Scientist: The target is Fumarase D from Budviciaceae: MASAKEAIQQIIGEMVVKLCDKNLPIDRQSIIEKLLRVISKEAEGSERSRIATMALESLNRAEAKV

The starting antibody Fv, numbered sequentially along each chain, is: VH: QVQLVQSGAEVKKPGASVKVSCKASGYTFTDYVLGWFRQAPGQGLEWIGDIALFLGQANYNEIFKGKATMTADTSTNTAYMELSSLRSEDTAVYYCSRLPAPRGFAYWGQGTLVTVSS VL: DIQMTQRPDSLSASVGDRVTMSCKSSQSIYYGSLYNNALTWYQQKPGQPPKLLIYWTDKRASGVPDRFSGSGSGTDFTFTISSLQPEDIATYYCQNRQGNTFTFGQGTKVEIK

Co-folded model of the target and the binder:
């Protein structure tokens, strides 16, 4: 099974690809918005919702260092 | 069902240390952020810090750096918060909490009263 | 750092009254176009841990009665109990998150006349 780190990287990469496909800016905020859309569509507690939430948490913690 | 069960009340003298435990059950311990908070008698809530277990990363409120130490034992699903150099103003109820998922479940331990008096 | 100021510090109302309290942040709180987030409301009764009522400014947590609601954006947030019940006697806290920092308001104590 993929590690939590690998799963987080994969979903963030997926958000980046979606932004590219729509010719939209790629930045921390736009990735957060895409992750929020994933979370809003998924059942609470689903694997995808948990992974998206962990990715969101990782981005939140990165803000404090920038 | 998610549960966070904390260790019992402690009475300490100034200058001592205390280590509060928080045993988690009913969820995947390493997939969440676990936070520590305190509440002095008659006062509001104060964030001490948290640990993102899936990142192996802890963050502390600046005023608790050097005073609080958070650790976790994934083999027992237990988190720990140690507070050093206790003073009377450290008298408070200490809580662990699993931080909210985006859909708003926050789970709190029952609290651990730490009393610091001579 | 973001400061959270709640008003009033305390209030007293009758059963059935509409109760409103505010939470003001020192900086704008914004998390994305779908949700204003990081603003959470808790209920705390004496001798108990806080209980989550509202997350993401206006989303009710599971099992929370619909008389509880939240609203707001930017720096100004409001929590409302549409019809105060005896079991709603508690202190209510707002809580903000920005990045990895958590800040609580000082609380609003609600009592029954």
């Amino acid at each position: 099974m993929a590690s939590a780190k690998e799963a987080i990287q994969q979903i963030i990469g997926e958000m980046v690809v979606k932004l590219c496909d729509k010719n939209l800016p790629i930045d921390r905020q736009s990735i957060i918005e895409k992750l929020l859309r994933v979370i809003s569509k998924e059942a609470e507690g689903s694997e995808r919702s948990r992974i998206a939430t962990m990715a969101l948490e990782s981005l939140n913690r990165a803000e404090a260092k920038v | 069902q998610v549960q966070l069960v904390q260790s019992g009340a402690e009475v300490k003298k100034p200058g001592a240390s205390v280590k509060v435990s928080c045993k988690a059950s009913g969820y995947t311990f390493t997939d969440y952020v676990l936070g520590w908070f305190r509440q002095a008698p008659g006062q509001g809530l104060e964030w001490i810090g948290d640990i993102a277990l899936f990142l192996g990363q802890a963050n502390y409120n600046e005023i608790f750096k050097g005073k609080a130490t958070m650790t976790a034992d994934t083999s027992t699903n237990t988190a720990y918060m140690e507070l050093s150099s206790l003073r009377s103003e450290d008298t408070a109820v200490y809580y662990c909490s699993r931080l909210p998922a985006p859909r708003g479940f926050a789970y709190w331990g029952q609290g651990t009263l730490v009393t610091v008096s001579s | 750092d973001i400061q959270m100021t709640q008003r009033p510090d305390s209030l007293s109302a009758s059963v059935g009254d509409r109760v409103t309290m505010s939470c003001k942040s020192s900086q704008s709180i914004y998390y994305g176009s779908l949700y204003n987030n990081a603003l959470t409301w808790y209920q705390q009764k004496p001798g108990q841990p806080p209980k989550l009522l509202i997350y993401w400014t206006d989303k009710r947590a599971s099992g929370v009665p619909d008389r509880f609601s939240g609203s707001g954006s930017g720096t100004d947030f409001t929590f409302t109990i549409s019809s105060l019940q005896p079991e709603d006697i508690a202190t209510y806290y707002c809580q903000n998150r920005q990045g990895n920092t958590f800040t609580f308001g000082q609380g609003t104590k609600v009592e029954i006349k």

Colleague: All structures and binding effects here are computed predictions, not measurements.

Scientist: How would you characterise the outcome of the heavy-chain mutations H:A101G/H:F105N?

Colleague: Predicted binding improves, making this the current lead. Neither old residue steadily touches the target. H:G101 doesn't either, but H:N105 hydrogen-bonds to the target's E44, as an amide can and a phenyl ring cannot. H:R103 also gains packing against target I39. Either mutation could be responsible.

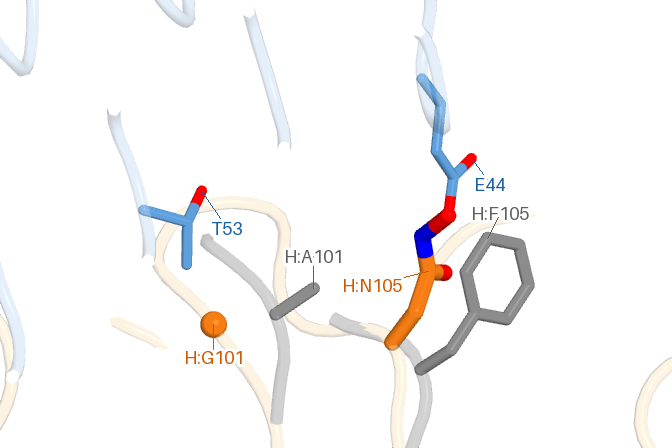
H:A101G/H:F105N near E44 and T53, with old side chains gray, new ones orange and target residues blue. Here and below, any dashes link polar atoms that lie close in one sampled model; the text counts only contacts that most of the models share.

Scientist: Any benefit from H:N59Y/L:Y35F, where L: marks the light chain?

Colleague: No predicted benefit or harm, so the lead stays. H:Y59 packs against R61 and A64, where asparagine only grazed R61. Without its hydroxyl, L:F35 loses the hydrogen bond to E57, along with packing on L56. Gains and losses may cancel.

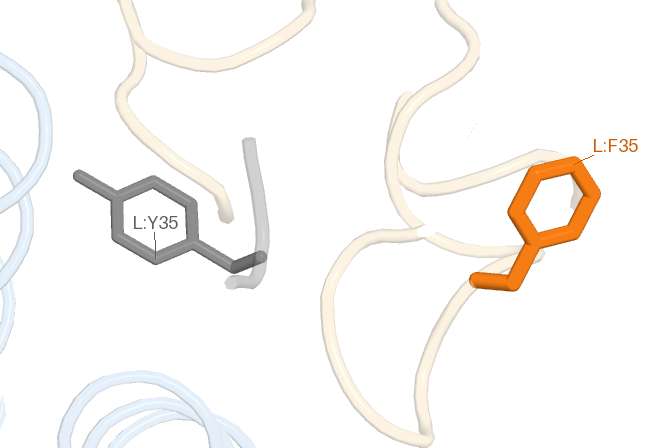
L:Y35F, with the old binder overlaid on the new pose.

Scientist: Where does H:L55N/L:Y35E land relative to the current lead?

Colleague: Far below it in the prediction. H:L55 rested against S58, while L:Y35 contacted L56 and E57. The variant has no reliable pose, so its contacts can't be read. A glutamate near E57 might be repelled, but that is conjecture.

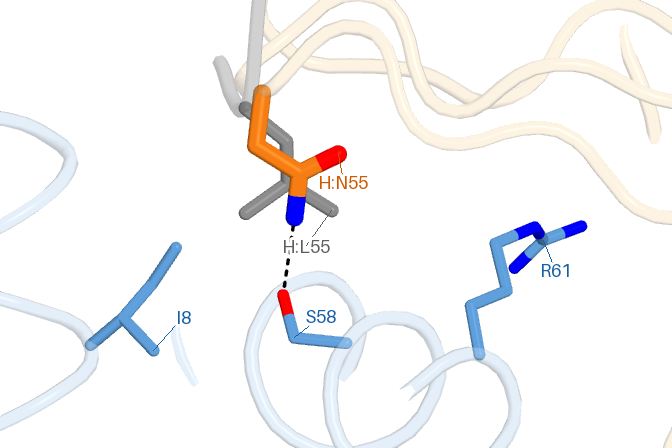
H:L55N with target I8, S58 and R61.

Scientist: Is H:D31E/H:P100N worth synthesizing for tighter binding?

Colleague: Likely so: it is predicted to bind better and becomes the lead. H:E31 keeps aspartate's salt bridge to R50 and packing on M54. H:N100 hydrogen-bonds to E44, where proline made no steady contact, though H:N105 gives up its own bond there. L:W56 gains contact with S40. The credit can't be divided.

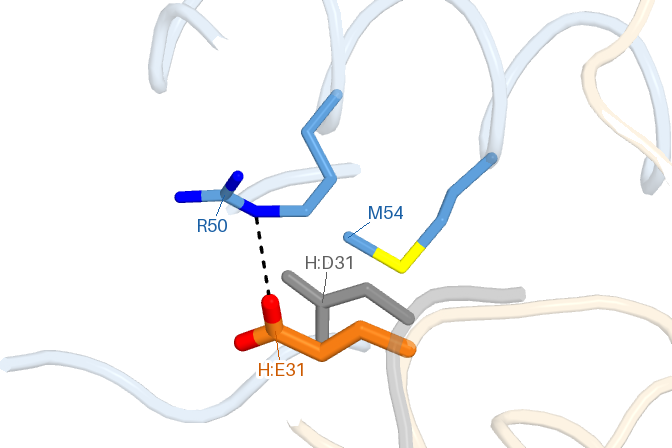
H:D31E beside target R50 and M54.

Scientist: Does H:A52L/H:F54Y hold the target more tightly?

Colleague: Seemingly not; its modelled grip loosens. In CDR-H2, H:L52 adds S58 to alanine's contact with R61. But the ring at H:54 leaves M54 and E57 for A4 and K5, keeping only I8, and H:E31 and H:L55 lose packing. The added bulk may displace a well-seated loop.

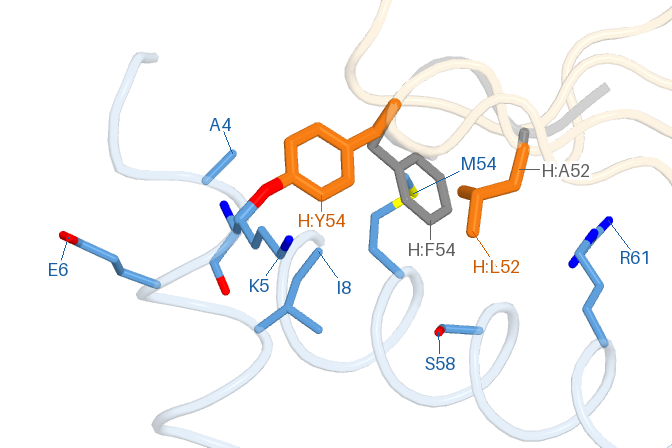
H:A52L/H:F54Y among target A4, K5, I8, M54, S58 and R61.

Scientist: Does L:G32M/L:N100S strengthen binding?

Colleague: No, predicted binding stays roughly level, and the lead is unchanged. L:G32 had a backbone hydrogen bond to Q29, and L:N100 lay against N60. Neither replacement makes steady contact, suggesting those interactions contribute little.

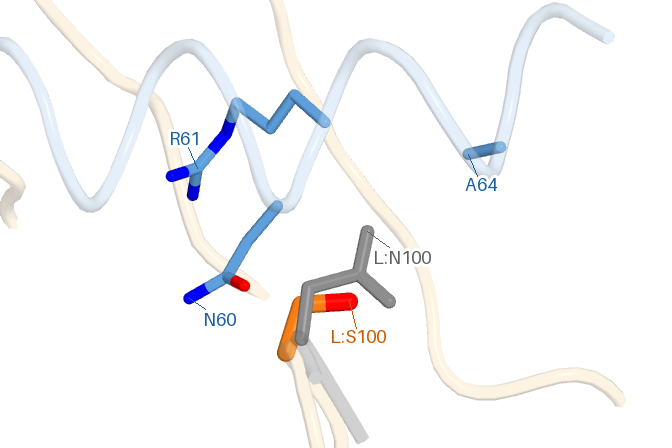
L:N100S near target N60, R61 and A64.

Scientist: How does L:L34D/L:A38L turn out?

Colleague: Predicted binding improves, and this becomes the lead. Neither CDR-L1 position steadily touches the target before or after. However, L:Y31 now packs against I32, and L:N36 against L36. One or both mutations may settle the loop onto that hydrophobic surface.

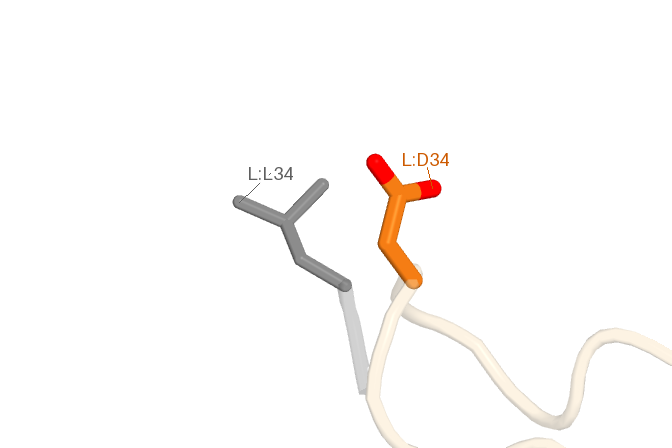
L:L34D, with no target residue near enough to draw.

Scientist: Any benefit from L:Y30R/L:R97H?

Colleague: None predicted, and no harm; the lead stands. L:30 stays out of contact. L:R97 formed a salt bridge with E57 but sat near the like-charged R61, whereas histidine only brushes E57. Losing attraction and repulsion together may even out, and H:Y32, H:L55 and H:P102 gain contacts.

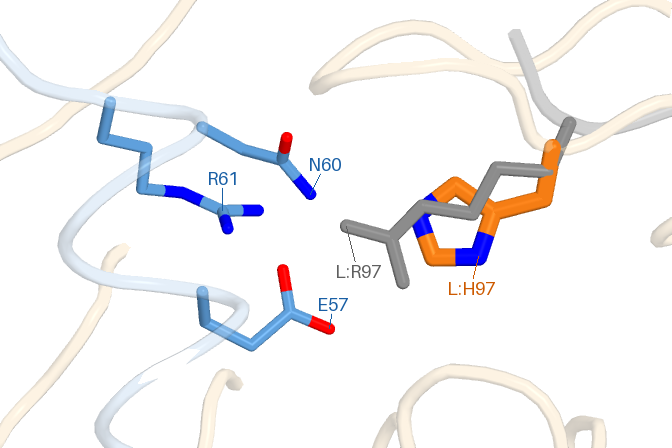
L:R97H with target E57, N60 and R61.

Scientist: Where does H:G101L/L:R97K land?

Colleague: Below the lead, as modelled. Lysine reproduces arginine's attraction to E57 and proximity to R61. H:L101 packs on L56 and E57, where glycine skimmed T53 and E57. CDR-L1 gains contacts with E33, but H:V33 loses R61 and L:W56 loses I39. Leucine may wedge the surfaces apart, though it isn't tested alone.

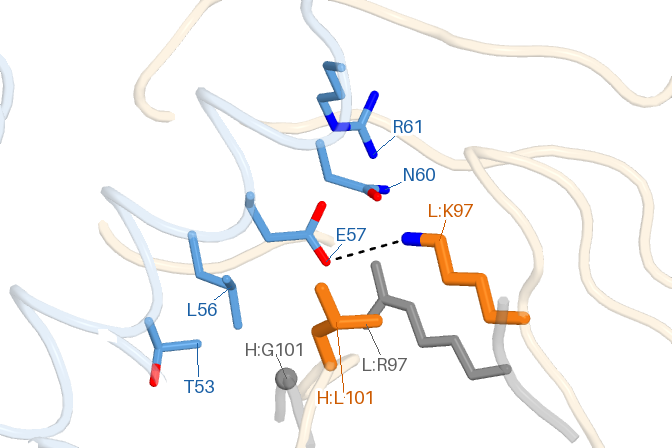
H:G101L/L:R97K near target T53, L56, E57, N60 and R61.

Scientist: Would H:R103D/L:N100Y be worth making?

Colleague: No, it is expected to bind worse. H:R103 in CDR-H3 hydrogen-bonds to the backbone of I39 and E42 and lies against E44, where a helix gives way to a loop. Aspartate is short, cannot donate those bonds and brings negative charge to an acidic spot; it only grazes I39. L:Y100 firms up a faint contact with R61, apparently without compensating.

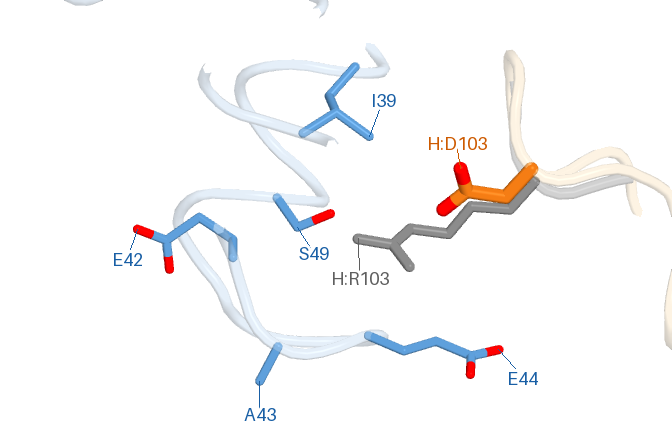
H:R103D near target I39, E42 and E44.

Scientist: Does L:Y30R/L:Q98K hold on more tightly?

Colleague: Seemingly not; the predicted grip is similar, so the lead remains. Neither position makes steady contact before or after, which may explain why the charges are tolerated. A new backbone hydrogen bond from L:G99 to N60 brings no evident advantage.

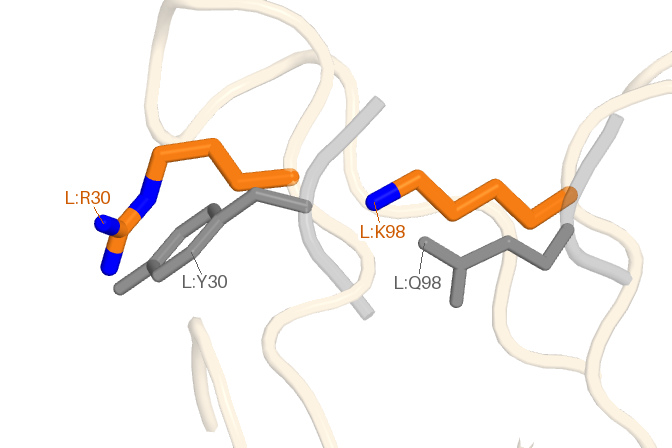
L:Y30R/L:Q98K, with no target residue near enough to draw.

Scientist: Does H:D50E/H:R103L strengthen the hold?

Colleague: No, computed binding weakens. H:E50 preserves aspartate's salt bridge to R61. H:L103 still touches E44, but its hydrocarbon side chain cannot bond to the I39 and E42 backbone, making it the likelier cause. H:Y32, L:N36 and L:W56 also lose packing.

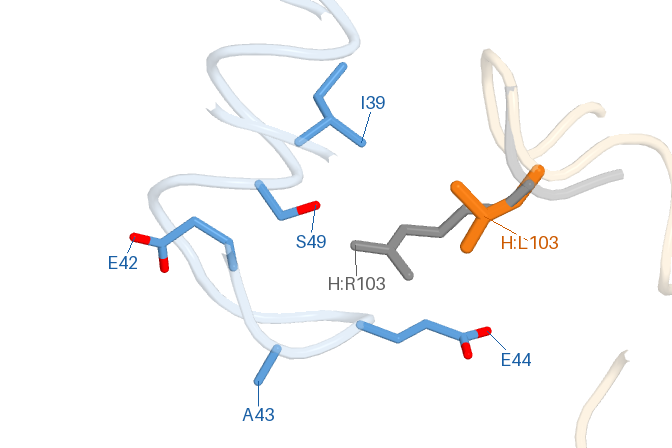
H:R103L near target I39, E42 and E44.

Scientist: How would you characterise H:V33N/H:R103Y?

Colleague: Predicted binding is greatly impaired. H:Y103 keeps the I39 backbone bond, packs on I39 and E44 and hydrogen-bonds to S49, but lacks the E42 bond and the positive charge. H:V33 sat against E57 and R61, which polar asparagine hardly reaches, and H:F54 loses E57. Both sites may contribute to the drop.

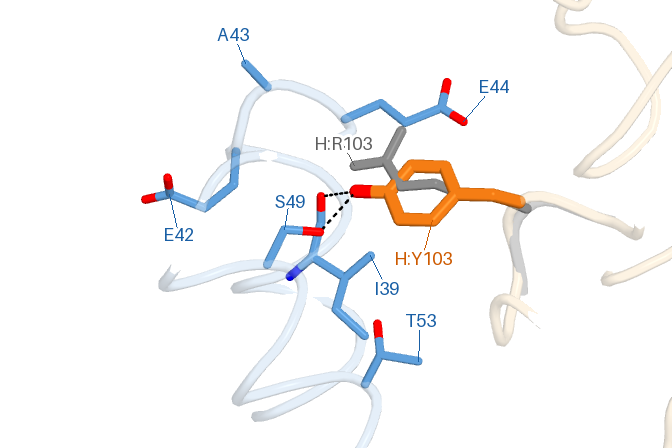
H:R103Y among target I39, E42, E44 and S49.

Scientist: Any benefit from H:F54G/L:Y35D?

Colleague: None; it is a predicted liability. Glycine removes the ring that covered I8, M54 and E57, and H:E31 loses M54 too. New heavy-chain contacts with M54 and R61 apparently don't replace it. L:Y35 only brushed R37 in this lead, and aspartate makes no steady contact, so I suspect the missing phenylalanine more.

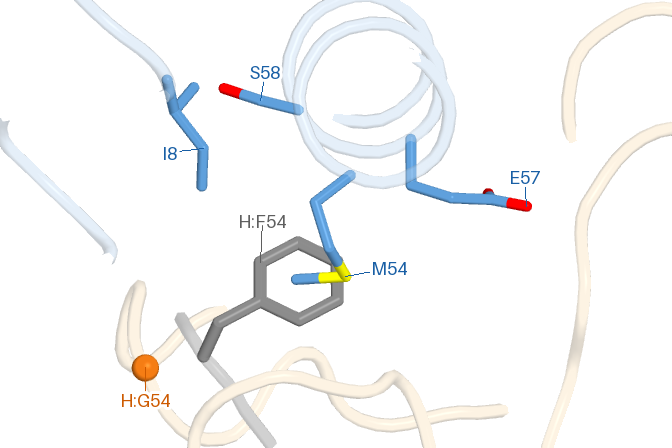
H:F54G with target I8, M54, E57 and S58.

Scientist: Where does H:L55W/H:R103N fall against the lead?

Colleague: Below it, by prediction. Tryptophan keeps leucine's packing on S58, adds a hydrogen bond to it and reaches K5. The shorter H:N103 bonds to E44 but loses both backbone partners. H:F54, L:N36 and L:W56 also shed contacts. Tryptophan's bulk or the missing arginine could be responsible.

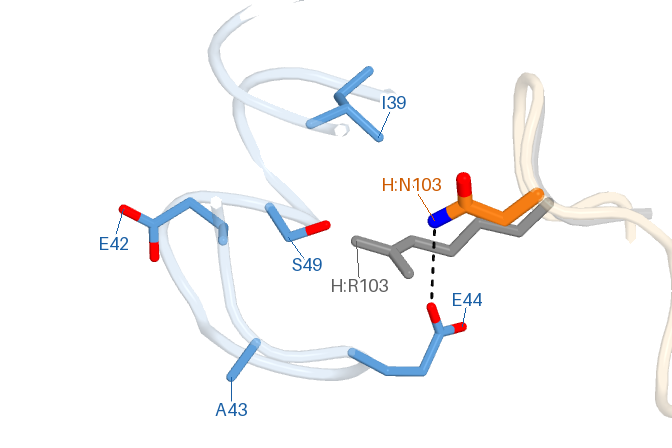
H:R103N near target I39, E42 and E44.

Scientist: Is H:N59K/H:R103L worth synthesizing?

Colleague: No, its predicted binding is worse. H:K59 trades a glancing contact with R61 for a salt bridge to E63. H:L103 packs on I39 without arginine's hydrogen bonds, while H:V33 and L:W56 lose contacts. This leucine has now fared worse with different partners, which points toward the loss of arginine.

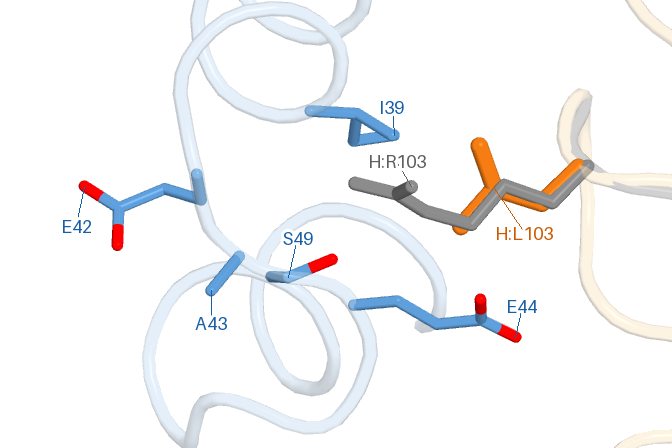
H:R103L beside target I39, E42 and E44.

Scientist: Which design comes out best overall?

Colleague: The one carrying H:D31E/H:P100N/H:A101G/H:F105N/L:L34D/L:A38L. It is predicted to bind far better than the start, with moderate confidence in the interface: VH: QVQLVQSGAEVKKPGASVKVSCKASGYTFTEYVLGWFRQAPGQGLEWIGDIALFLGQANYNEIFKGKATMTADTSTNTAYMELSSLRSEDTAVYYCSRLNGPRGNAYWGQGTLVTVSS VL: DIQMTQRPDSLSASVGDRVTMSCKSSQSIYYGSDYNNLLTWYQQKPGQPPKLLIYWTDKRASGVPDRFSGSGSGTDFTFTISSLQPEDIATYYCQNRQGNTFTFGQGTKVEIK

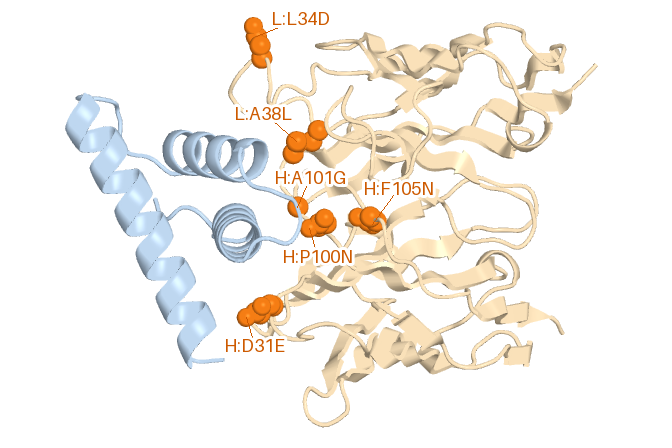
The final complex, with the target pale blue, the binder pale orange and changed side chains as orange spheres.

Scientist: So what does this target want from a binder?

Colleague: The predictions favor a long, positive hydrogen-bond donor at H:103, reaching the backbone of I39 and E42. Every variant replacing that arginine fares worse, although each carries another mutation. The best design also offers E44 an amide at H:100, and pairs acids at H:31 and H:50 with R50 and R61, respectively. L:R97 pairs with E57 but seems more negotiable.

For packing, the predictions favor phenylalanine at H:54 over I8, M54 and E57, supported by H:V33 and H:L55. The aromatics L:Y31 and L:W56, together with H:P102, cover the hydrophobic stretch of I32, L36 and I39. Changes just outside that contact surface may help seat it.

They argue against replacing H:R103 or H:F54 and, more tentatively, against extra bulk at H:52 or H:101, a polar residue at H:33, or an acid at L:35. New contacts bring no predicted gain in the variants that lose these central ones.